User: The target is a Pseudomonas sulfotransferase family protein: MLSEKNNIIFVHIPKCGGTSVESAIWEDHEKTEENLWMGFLDKYHNKYQTGGLQHLKAIQIRQHIGRSKFDNFFKFSIVRNPFARIVSQFLYMESRPDLRDYIDMNADDSLITYLHKIQKRSHVQWEQQVSFLYDYKGNLLVDKVIQLEQINSLPEILKNNTPISIERIPRTNTNKFKYHYKDYLCTDSISMITDLYFEDFEAFGYSTSP

The starting antibody Fv is: VH: QVQLQESGPGLVAPSQSLSITCTVSGFSLSRFAVNWVRQPPGKGLEWLGMIHGIGITRYNSALKSRLSISKDNSKSQVFLKMNSLHTDDTARYYCARQKSLRSDYWGQGTTVTVSS VL: DIVLTQSPASLSASVGETVTITCRASGNIYNNLAWYQQKQGKSPQLLVYYASRLGDGVPSRFSGSGSGTQYSLKINSLQPDDFGSYYCQHIDNEHQTFGGGTKLEIK

Structure prediction before any mutation:
């Protein structure tokens, strides 16, 4: 999302807690197409939402608003433990019949079967997090990257770099009583997730030991 | 072509601070982690710490209170600082690139001697 | 923190022999284990990563195996250039440690 008022850009990576961040910074009336909410750029909008609507990549935002404006705004993003993120997306597929159709997913598919199916078709919901933040030359396009697991540092980061003053990020949709992502993991799925997302583990400092 | 080069002071007095620079080329520090490793004369390898692409640092728990790792991505440089030096800190100091769960490229190392 | 117990500490062998070096972890390391060769006066060189994958340009006479807490490096048909020191490493993005090393000497 974009805020002209606060000179900020938030690159919202899927399944990294971005909805809570957006609710803390943007009022409901500010969640508009002009602020890149729901990402309605025609070339990215389709039946399966492969363009990612609110999940525009940093490079796409720069192309849309121009380099001068992009360079002058404070740019940040939230990243997440890749094991936790992919399990979260796997479970989210229950509420997404469009995405299940997109990868030919059955209701009883295991995490392993799901991991095989997402390798056959690209979608922003399961792309590597690095793809949202880096250009093709490996340059980081945002000013600050915060781990979701360290989200309590975000209020101070915003205070130091922007006019925004918030006390904390509300935790919405906590799932701790619903599942623990480690309960879905086995030796084979750990190996597959490590291979599929190894750049995320290294770039963002996440252990490959779940 | 990936390369790493360590540059350090050679000789340092006890209780002083050590500063070593790792200059890299052929890869982006904003994307890859860099490890620091030392080897005392005639002894094995000891991991000191690392800095990740986004600047997260991790340290050997036994040395954490004396270590600081930082970097300047625009200069392609990683910095190691160690405070309160002892003669036991005499070692060859290496930097190495981490990619996909391996340290695949190492510098030649620089020898630091801690002696009065 | 993970502790690696590498054995043997030293090993004598002849050219053409097959040797095995072992590395035991104090807890499950999920195949996050690398092997390095270090010749005297040189930097370490990667041999194996993720327990069993060969590094680029590494001869196929080197092989890694294991899982959980038990890992090994096997060197088939030792060549004169294979003598030196070998280290296992638990490599990760939060904490890392090396085994004590194995010195492989010509018999």
């Amino acid at each position: 999302m974009l805020s002209e008022k606060n000179n900020i850009i938030f690159v919202h990576i899927p399944k990294c807690g971005g909805t809570s961040v957006e609710s803390a910074i943007w009022e409901d009336h500010e969640k508009t197409e002009e602020n890149l909410w729901m990402g309605f750029l025609d070339k990215y909008h389709n039946k399966y939402q492969t363009g990612g609507l609110q999940h525009l990549k940093a490079i796409q935002i720069r192309q849309h608003i121009g380099r001068s404006k992009f360079d002058n705004f404070f740019k940040f993003s939230i990243v997440r433990n890749p094991f936790a993120r992919i399990v979260s997306q796997f479970l989210y597929m229950e509420s997404r019949p469009d995405l299940r159709d997109y990868i030919d997913m059955n209701a009883d598919d295991s995490l392993i079967t799901y991991l095989h199916k997402i390798q056959k078709r690209s979608h922003v919901q399961w792309e590597q997090q690095v793809s949202f933040l880096y250009d093709y030359k490996g340059n980081l396009l945002v000013d600050k990257v915060i781990q979701l697991e360290q989200i309590n540092s975000l209020p101070e980061i915003l205070k130091n770099n922007t006019p925004i003053s918030i006390e904390r990020i509300p935790r919405t949709n906590t799932n701790k009583f619903k599942y623990h992502y480690k309960d879905y993991l086995c030796t084979d799925s750990i190996s597959m997730i490590t291979d599929l997302y190894f750049e995320d583990f290294e770039a963002f400092g996440y252990s490959t030991s779940p | 072509q990936v390369q790493l080069q360590e540059s350090g002071p050679g000789l340092v007095a006890p209780s002083q601070s050590l500063s070593i620079t790792c200059t890299v080329s052929g890869f982006s520090l904003s994307r890859f982690a860099v490890n620091w490793v030392r080897q005392p004369p005639g002894k094995g390898l000891e991991w000191l710490g690392m800095i990740h692409g986004i600047g997260i640092t991790r340290y050997n728990s036994a040395l954490k209170s004396r270590l600081s790792i930082s970097k300047d991505n625009s200069k392609s440089q990683v910095f190691l600082k160690m405070n309160s030096l002892h003669t036991d800190d005499t070692a060859r100091y290496y930097c190495a690139r981490q990619k996909s769960l391996r340290s695949d490229y190492w510098g030649q190392g620089t020898t630091v001697t801690v002696s009065s | 923190d993970i502790v690696l117990t590498q054995s043997p500490a030293s090993l004598s062998a002849s050219v053409g022999e097959t040797v095995t070096i072992t590395c035991r972890a104090s807890g499950n390391i999920y195949n996050n284990l690398a092997w390095y060769q270090q010749k005297q006066g040189k930097s370490p060189q990667l041999l194996v990563y993720y327990a069993s994958r060969l590094g680029d340009g590494v001869p196929s006479r080197f092989s890694g195996s294991g899982s959980g807490t038990q890992y090994s490096l096997k060197i088939n048909s030792l060549q004169p250039d294979d003598f030196g020191s070998y280290y296992c490493q638990h490599i990760d993005n939060e904490h890392q440690t090396f085994g004590g090393g194995t010195k492989l000497e010509i018999k």

How does it sit on the target?

Advisor: All structures and binding effects here are computed predictions, not measurements. Numbering is sequential along each chain.

Heavy-chain CDR-H1 meets the target loop bearing Tyr134 and Gly138. In CDR-H2, Ile54 rests against target Val145 and Phe204, while CDR-H3 reaches the helical target residues Phe198 and Glu202. Light-chain CDR-L1 and CDR-L3 follow the target loop from Gly205 to Pro210, and Arg53 in CDR-L2 forms a salt bridge with target Asp195.

User: Could light-chain Y50T boost binding?

Advisor: Yes, a boost is predicted, and this becomes the reference, the design that further changes build on. In CDR-L2, Tyr50 leans on target Ser191, whereas Thr50 has no steady partner. Light-chain Glu94 gains a hydrogen bond to target Ser207, but other polar links disappear, so the contacts don't readily explain the gain.

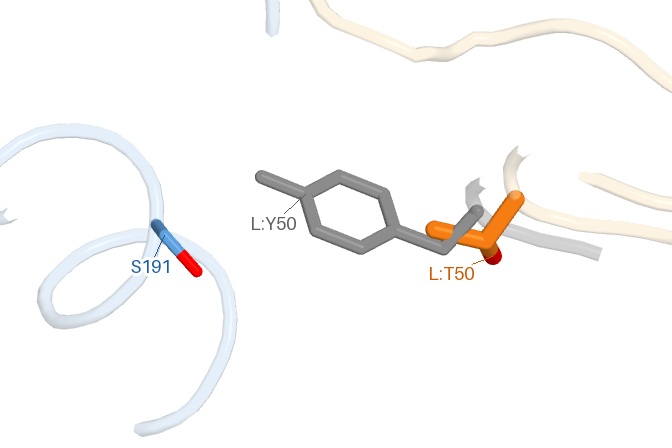
Light-chain Y50T near target Ser191, with the old side chain gray, the new one orange and target residues blue. Only one of the repeated predictions is pictured each time, with dashes for its possible hydrogen bonds; the text follows the consensus of the predictions, so the two can differ.

User: Is light-chain I29L/N93S a better binder than the reference?

Advisor: No, it is predicted to be poorer. Either residue at light-chain 29 only grazes target Ser209, and Ser93 in CDR-L3 keeps asparagine's hydrogen bonds to the backbone of target Phe201 and Tyr206. Light-chain Glu94 loses its new hydrogen bond, but the cause remains unclear.

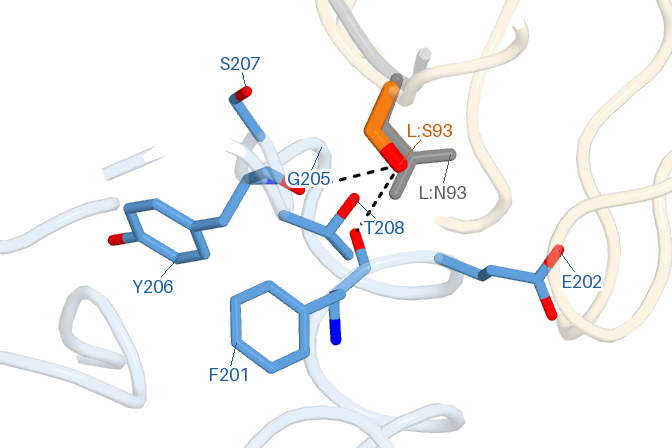
Light-chain N93S beside target Phe201, Gly205 and Tyr206.

User: Should I expect light-chain Y30V/E94R to boost binding?

Advisor: No, expect a large decline. In CDR-L1, Tyr30 lies against target Ile190, Ser209 and Pro210, while valine scarcely reaches Ser209. Light-chain Arg94 still touches target Ser207 but lacks glutamate's hydrogen bond. Losing the broad ring plausibly matters, though this trial doesn't separate the changes.

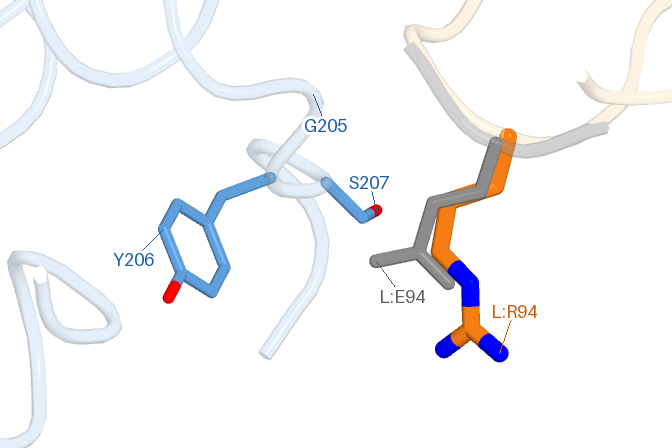
Light-chain E94R beside target Gly205, Tyr206 and Ser207.

User: Light-chain Y30P/N93T and the reference bind about equally: true or false?

Advisor: False; the variant is predicted to bind far worse. It cannot be placed reliably, so its contacts are unknown. Proline removes the aromatic ring and constrains CDR-L1, while threonine adds branching where light-chain Asn93 meets the target backbone. Either could disturb the fit.

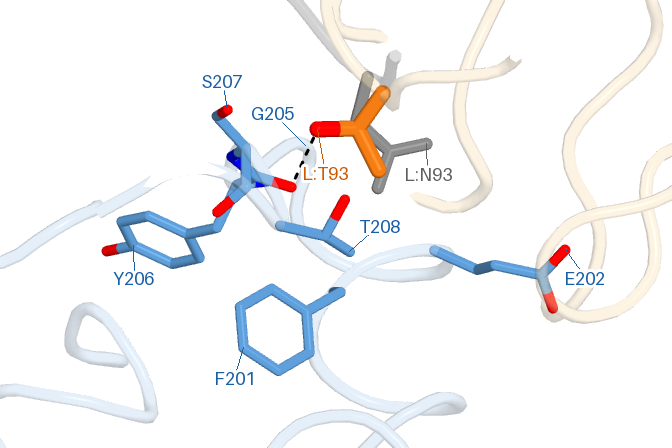
Light-chain N93T with target Phe201, Gly205 and Tyr206.

User: Would heavy-chain L101R/light-chain E94P tighten or loosen the grip?

Advisor: Neither, by prediction, so the reference stays. In CDR-H3, Leu101 touches target Phe198 and Thr208; arginine trades Phe198 for Thr194 and a salt bridge to Asp195. Light-chain Pro94 gives up target Ser207, so gains and losses may cancel.

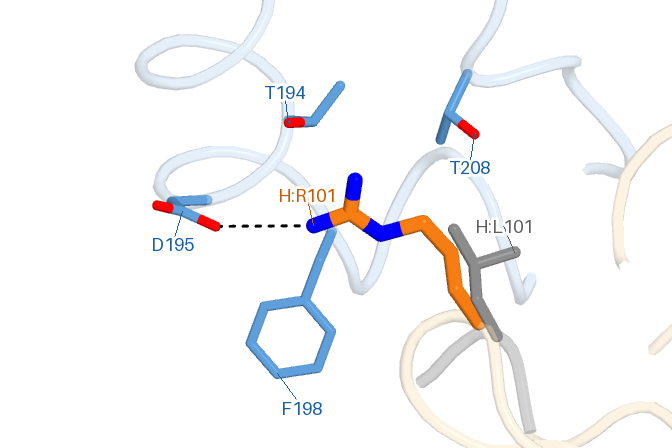
Heavy-chain L101R among target Thr194, Asp195, Phe198 and Thr208.

User: Does heavy-chain R31F/L101R make the binder less effective?

Advisor: No, it is predicted to be more effective, and both changes enter the reference. In CDR-H1, Arg31 was resting only on target Gly138, whereas phenylalanine also covers Val130, Tyr134 and Glu199. Heavy-chain Arg101 again pairs with target Asp195, and its backbone bonds to Glu202. A ring on a partly hydrophobic patch and a positive charge beside an acid may both help.

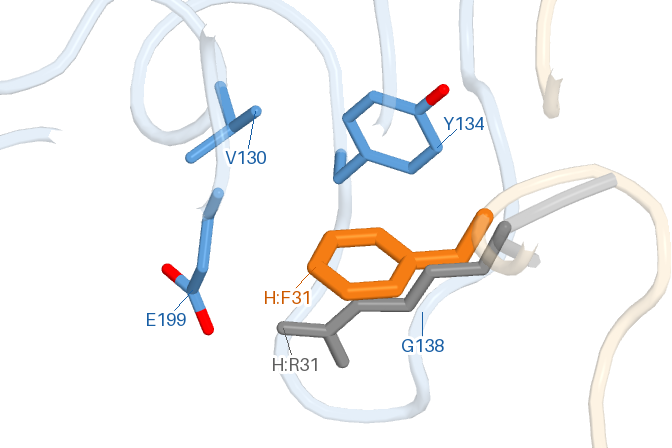
Heavy-chain R31F among target Val130, Tyr134, Gly138 and Glu199.

User: Could light-chain E94D strengthen binding?

Advisor: No, predicted binding stays level, and Glu94 is retained. The shorter acid nearly loses touch with target Ser207, suggesting that this contact contributes little.

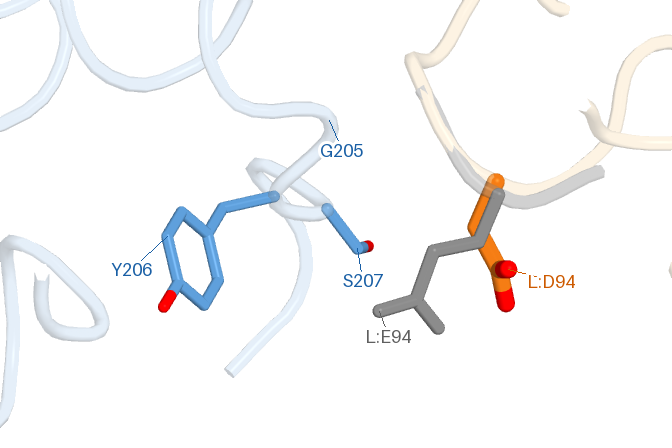
Light-chain E94D beside target Gly205, Tyr206 and Ser207.

User: Does heavy-chain S30D/S103T bind better than the reference?

Advisor: Yes, it is the better binder in the predictions and becomes the reference. Heavy-chain Asp30 keeps serine's hydrogen bonds to target Tyr134 and Leu140, loses the one to Gly138, and settles against Asn139 and Leu140. That closer fit may help. Position 103 in CDR-H3 has no steady target contact either way, though an indirect effect is possible.

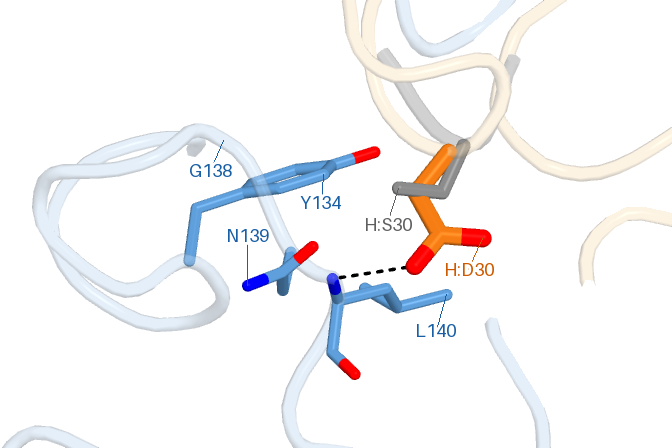
Heavy-chain S30D beside target Tyr134, Gly138, Asn139 and Leu140.

User: Should I expect a boost from heavy-chain I54Y/light-chain R53G?

Advisor: No, expect a steep decline, with no dependable binding geometry. Heavy-chain Ile54 fits against target Val145 and Phe204, where tyrosine may be too bulky. Glycine at light-chain 53 cannot form the salt bridge to target Asp195.

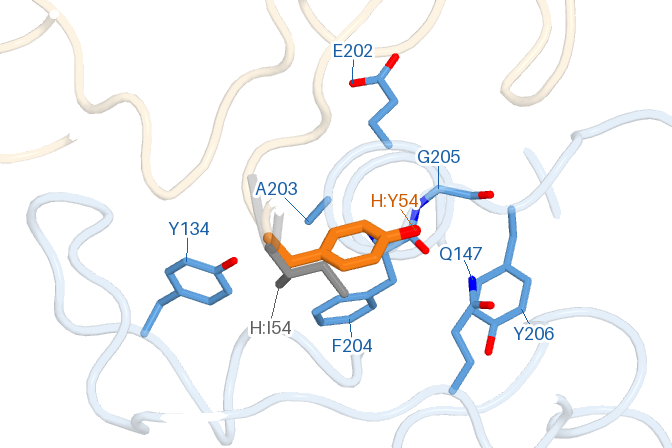
Heavy-chain I54Y, laid onto the earlier design's pose, near target Gln147, Ala203 and Phe204.

User: Heavy-chain D30P/light-chain D92Y binds about as well as the reference: true or false?

Advisor: False; modelled binding is far worse. Heavy-chain Pro30 keeps the backbone bond to target Tyr134 but loses Asn139 and Leu140. Light-chain Asp92 hydrogen-bonds to target Ser207 and Thr208, whereas tyrosine merely rests on Ser209. A small acid probably suits those hydroxyls better.

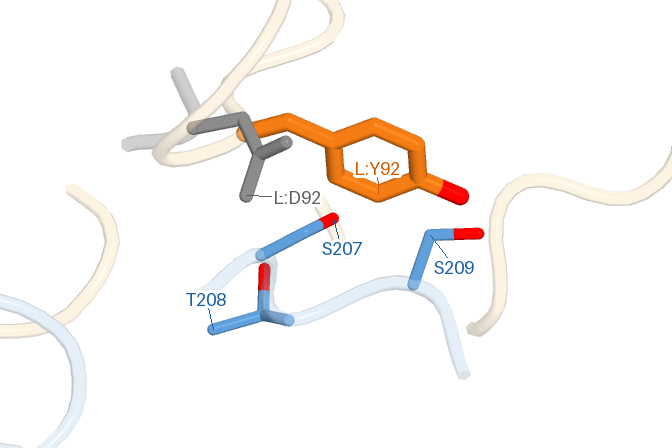
Light-chain D92Y beside target Ser207, Thr208 and Ser209.

User: Would heavy-chain Q98V/light-chain N28R tighten or loosen the grip?

Advisor: Loosen it, the predictions say. Heavy-chain Val98 loses glutamine's faint contact with target Glu202. Light-chain Asn28 only brushes target Ser209, while arginine hydrogen-bonds to Thr187. Reduced heavy-chain packing against target Gly138 and Asp195 may outweigh that new bond.

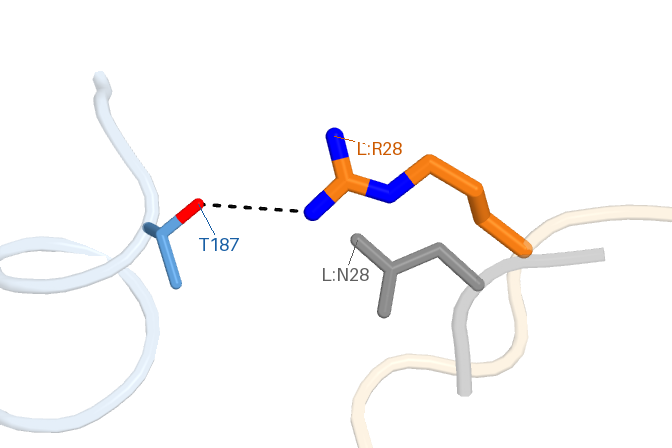
Light-chain N28R near target Thr187.

User: Does light-chain N32R/E94L make the binder less effective?

Advisor: Yes, far less, by prediction. In CDR-L1, Arg32 lies against target Thr194 and Thr208 without asparagine's hydrogen bond to Thr208. Heavy-chain Arg101 loses target Thr194, perhaps through crowding between the arginines. Light-chain Leu94 still touches target Ser207.

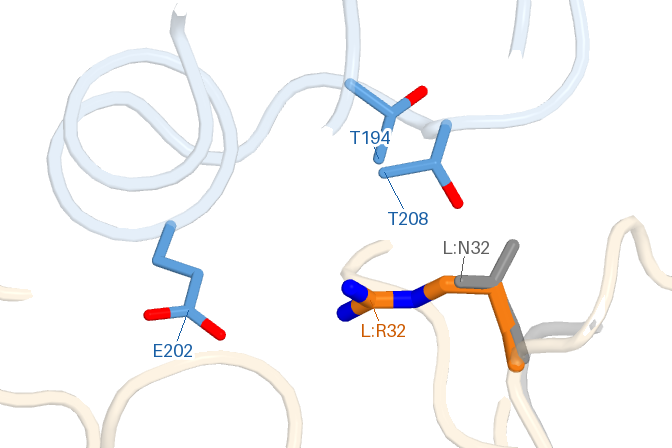
Light-chain N32R near target Thr194, Glu202 and Thr208.

User: Could heavy-chain R101I/light-chain N93F boost binding?

Advisor: No, predicted binding falls sharply. Heavy-chain Ile101 touches target Phe198 but forfeits the Asp195 salt bridge. Light-chain Phe93 spreads over target Phe198, Phe201 and their neighbors, yet loses asparagine's hydrogen bonds to the backbone. Added nonpolar contact apparently cannot replace these polar links.

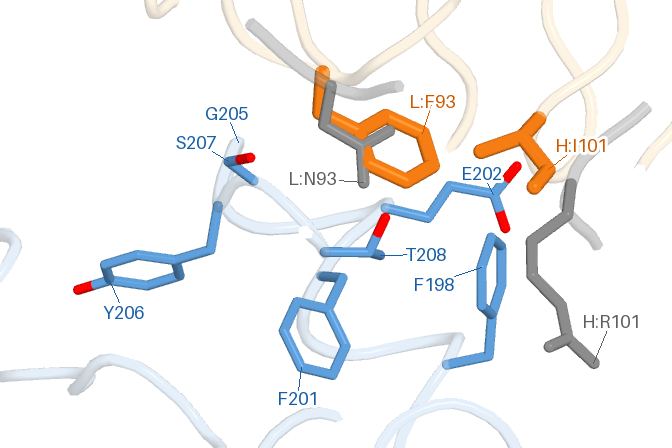
Light-chain N93F and heavy-chain R101I near target Phe198, Phe201, Glu202 and Tyr206.

User: Is heavy-chain G53A/S100T a better binder than the reference?

Advisor: No, it is predicted to be much poorer. In CDR-H2, Ala53 presses on target Ala203, which glycine only skims. In CDR-H3, Thr100 keeps serine's contacts with target Phe198 and Glu202. CDR-H1 loses contacts with target Gly138, so the added methyl groups may shift the fit.

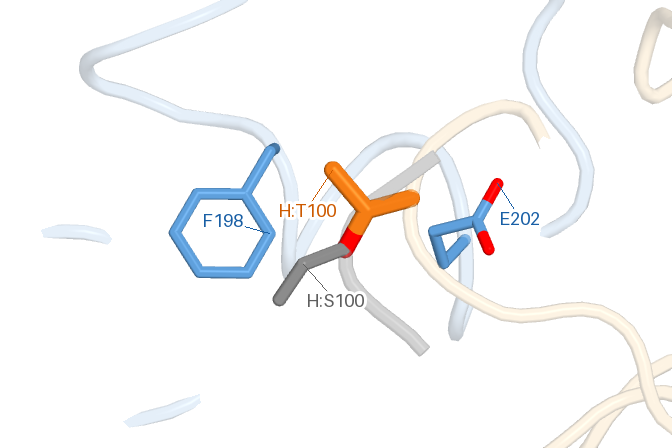
Heavy-chain S100T beside target Phe198 and Glu202.

User: Should I expect heavy-chain G53R/I54Y to improve binding?

Advisor: No, expect a large drop. No trustworthy placement emerges, so the explanation is tentative: two larger side chains may overfill the space where CDR-H2 meets target Val145, Ala203 and Phe204.

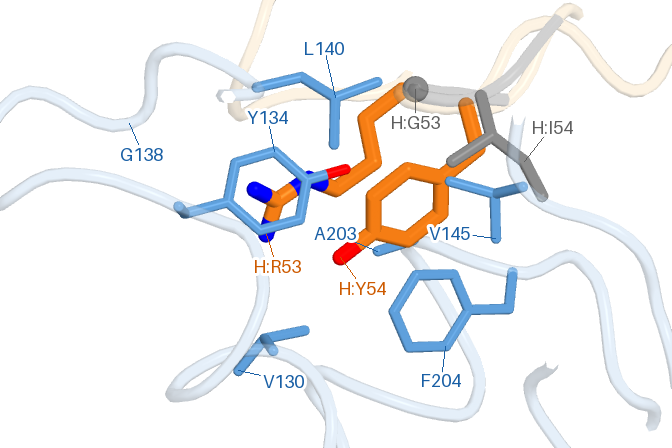
Heavy-chain G53R/I54Y, laid onto the earlier design's pose, near target Tyr134, Val145, Ala203 and Phe204.

User: Heavy-chain S100D/light-chain D92F and the reference bind about equally: true or false?

Advisor: False; computed binding is far weaker. Heavy-chain Asp100 retains serine's contacts but puts a negative charge near target Asp195, probably causing repulsion. Light-chain Phe92 swaps the hydrogen bonds to target Ser207 and Thr208 for contact with Ser209, much as tyrosine does.

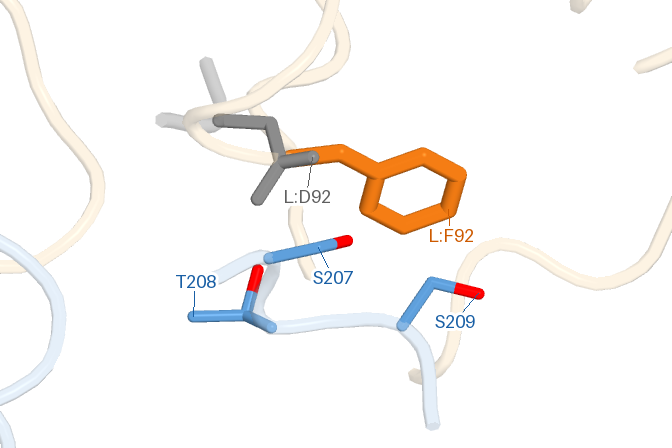
Light-chain D92F beside target Ser207, Thr208 and Ser209.

User: Would light-chain N32H/R53Q tighten or loosen the grip?

Advisor: Neither is predicted, so the reference stands. Light-chain His32 preserves the hydrogen bond to target Thr208 and adds packing there and on Thr194. Light-chain Gln53 loses the salt bridge to target Asp195, which is either dispensable or offset by histidine's contacts.

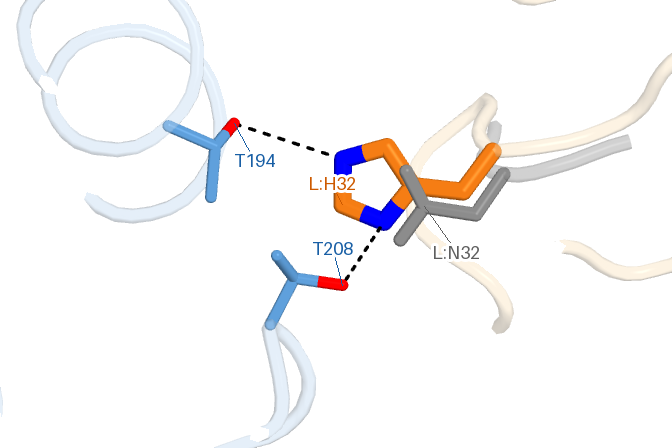
Light-chain N32H beside target Thr194 and Thr208.

User: Which design is best overall, and what does this target want?

Advisor: The best carries heavy-chain S30D/R31F/L101R/S103T and light-chain Y50T. It is predicted to bind far better than the start, with a confidently modelled interface.

Its sequence is: VH: QVQLQESGPGLVAPSQSLSITCTVSGFSLDFFAVNWVRQPPGKGLEWLGMIHGIGITRYNSALKSRLSISKDNSKSQVFLKMNSLHTDDTARYYCARQKSRRTDYWGQGTTVTVSS VL: DIVLTQSPASLSASVGETVTITCRASGNIYNNLAWYQQKQGKSPQLLVYTASRLGDGVPSRFSGSGSGTQYSLKINSLQPDDFGSYYCQHIDNEHQTFGGGTKLEIK

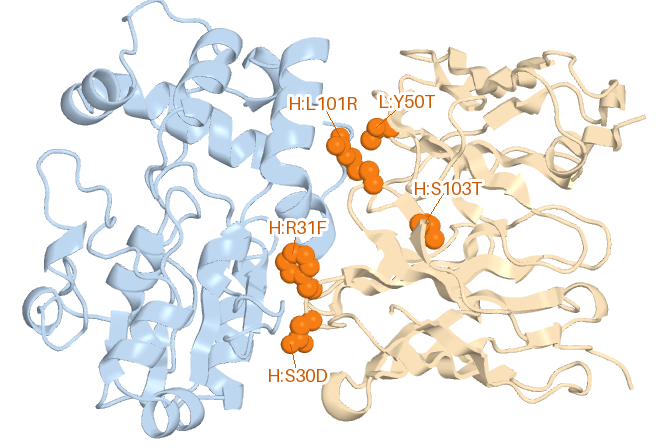
The final complex, with the target pale blue, the binder pale orange and side chains that differ from the start as orange spheres.

Most changes come in pairs, so individual preferences are inferences. On the heavy chain, the predictions favor Asp30 against target Asn139 and Leu140, an aromatic ring at 31 over target Val130 and Tyr134, and Arg101 facing target Asp195. They also favor keeping the compact fit of heavy-chain Gly53, Ile54 and Ser100.

On the light chain, they favor Tyr30 against target Ile190 and Pro210, and hydrogen-bonding side chains at 32, 92 and 93 along target Phe201 to Thr208. Light-chain 94 appears more tolerant. They disfavor extra bulk at heavy-chain 53 and 54, an acid near target Asp195, and aromatic rings in place of light-chain Asp92 or Asn93.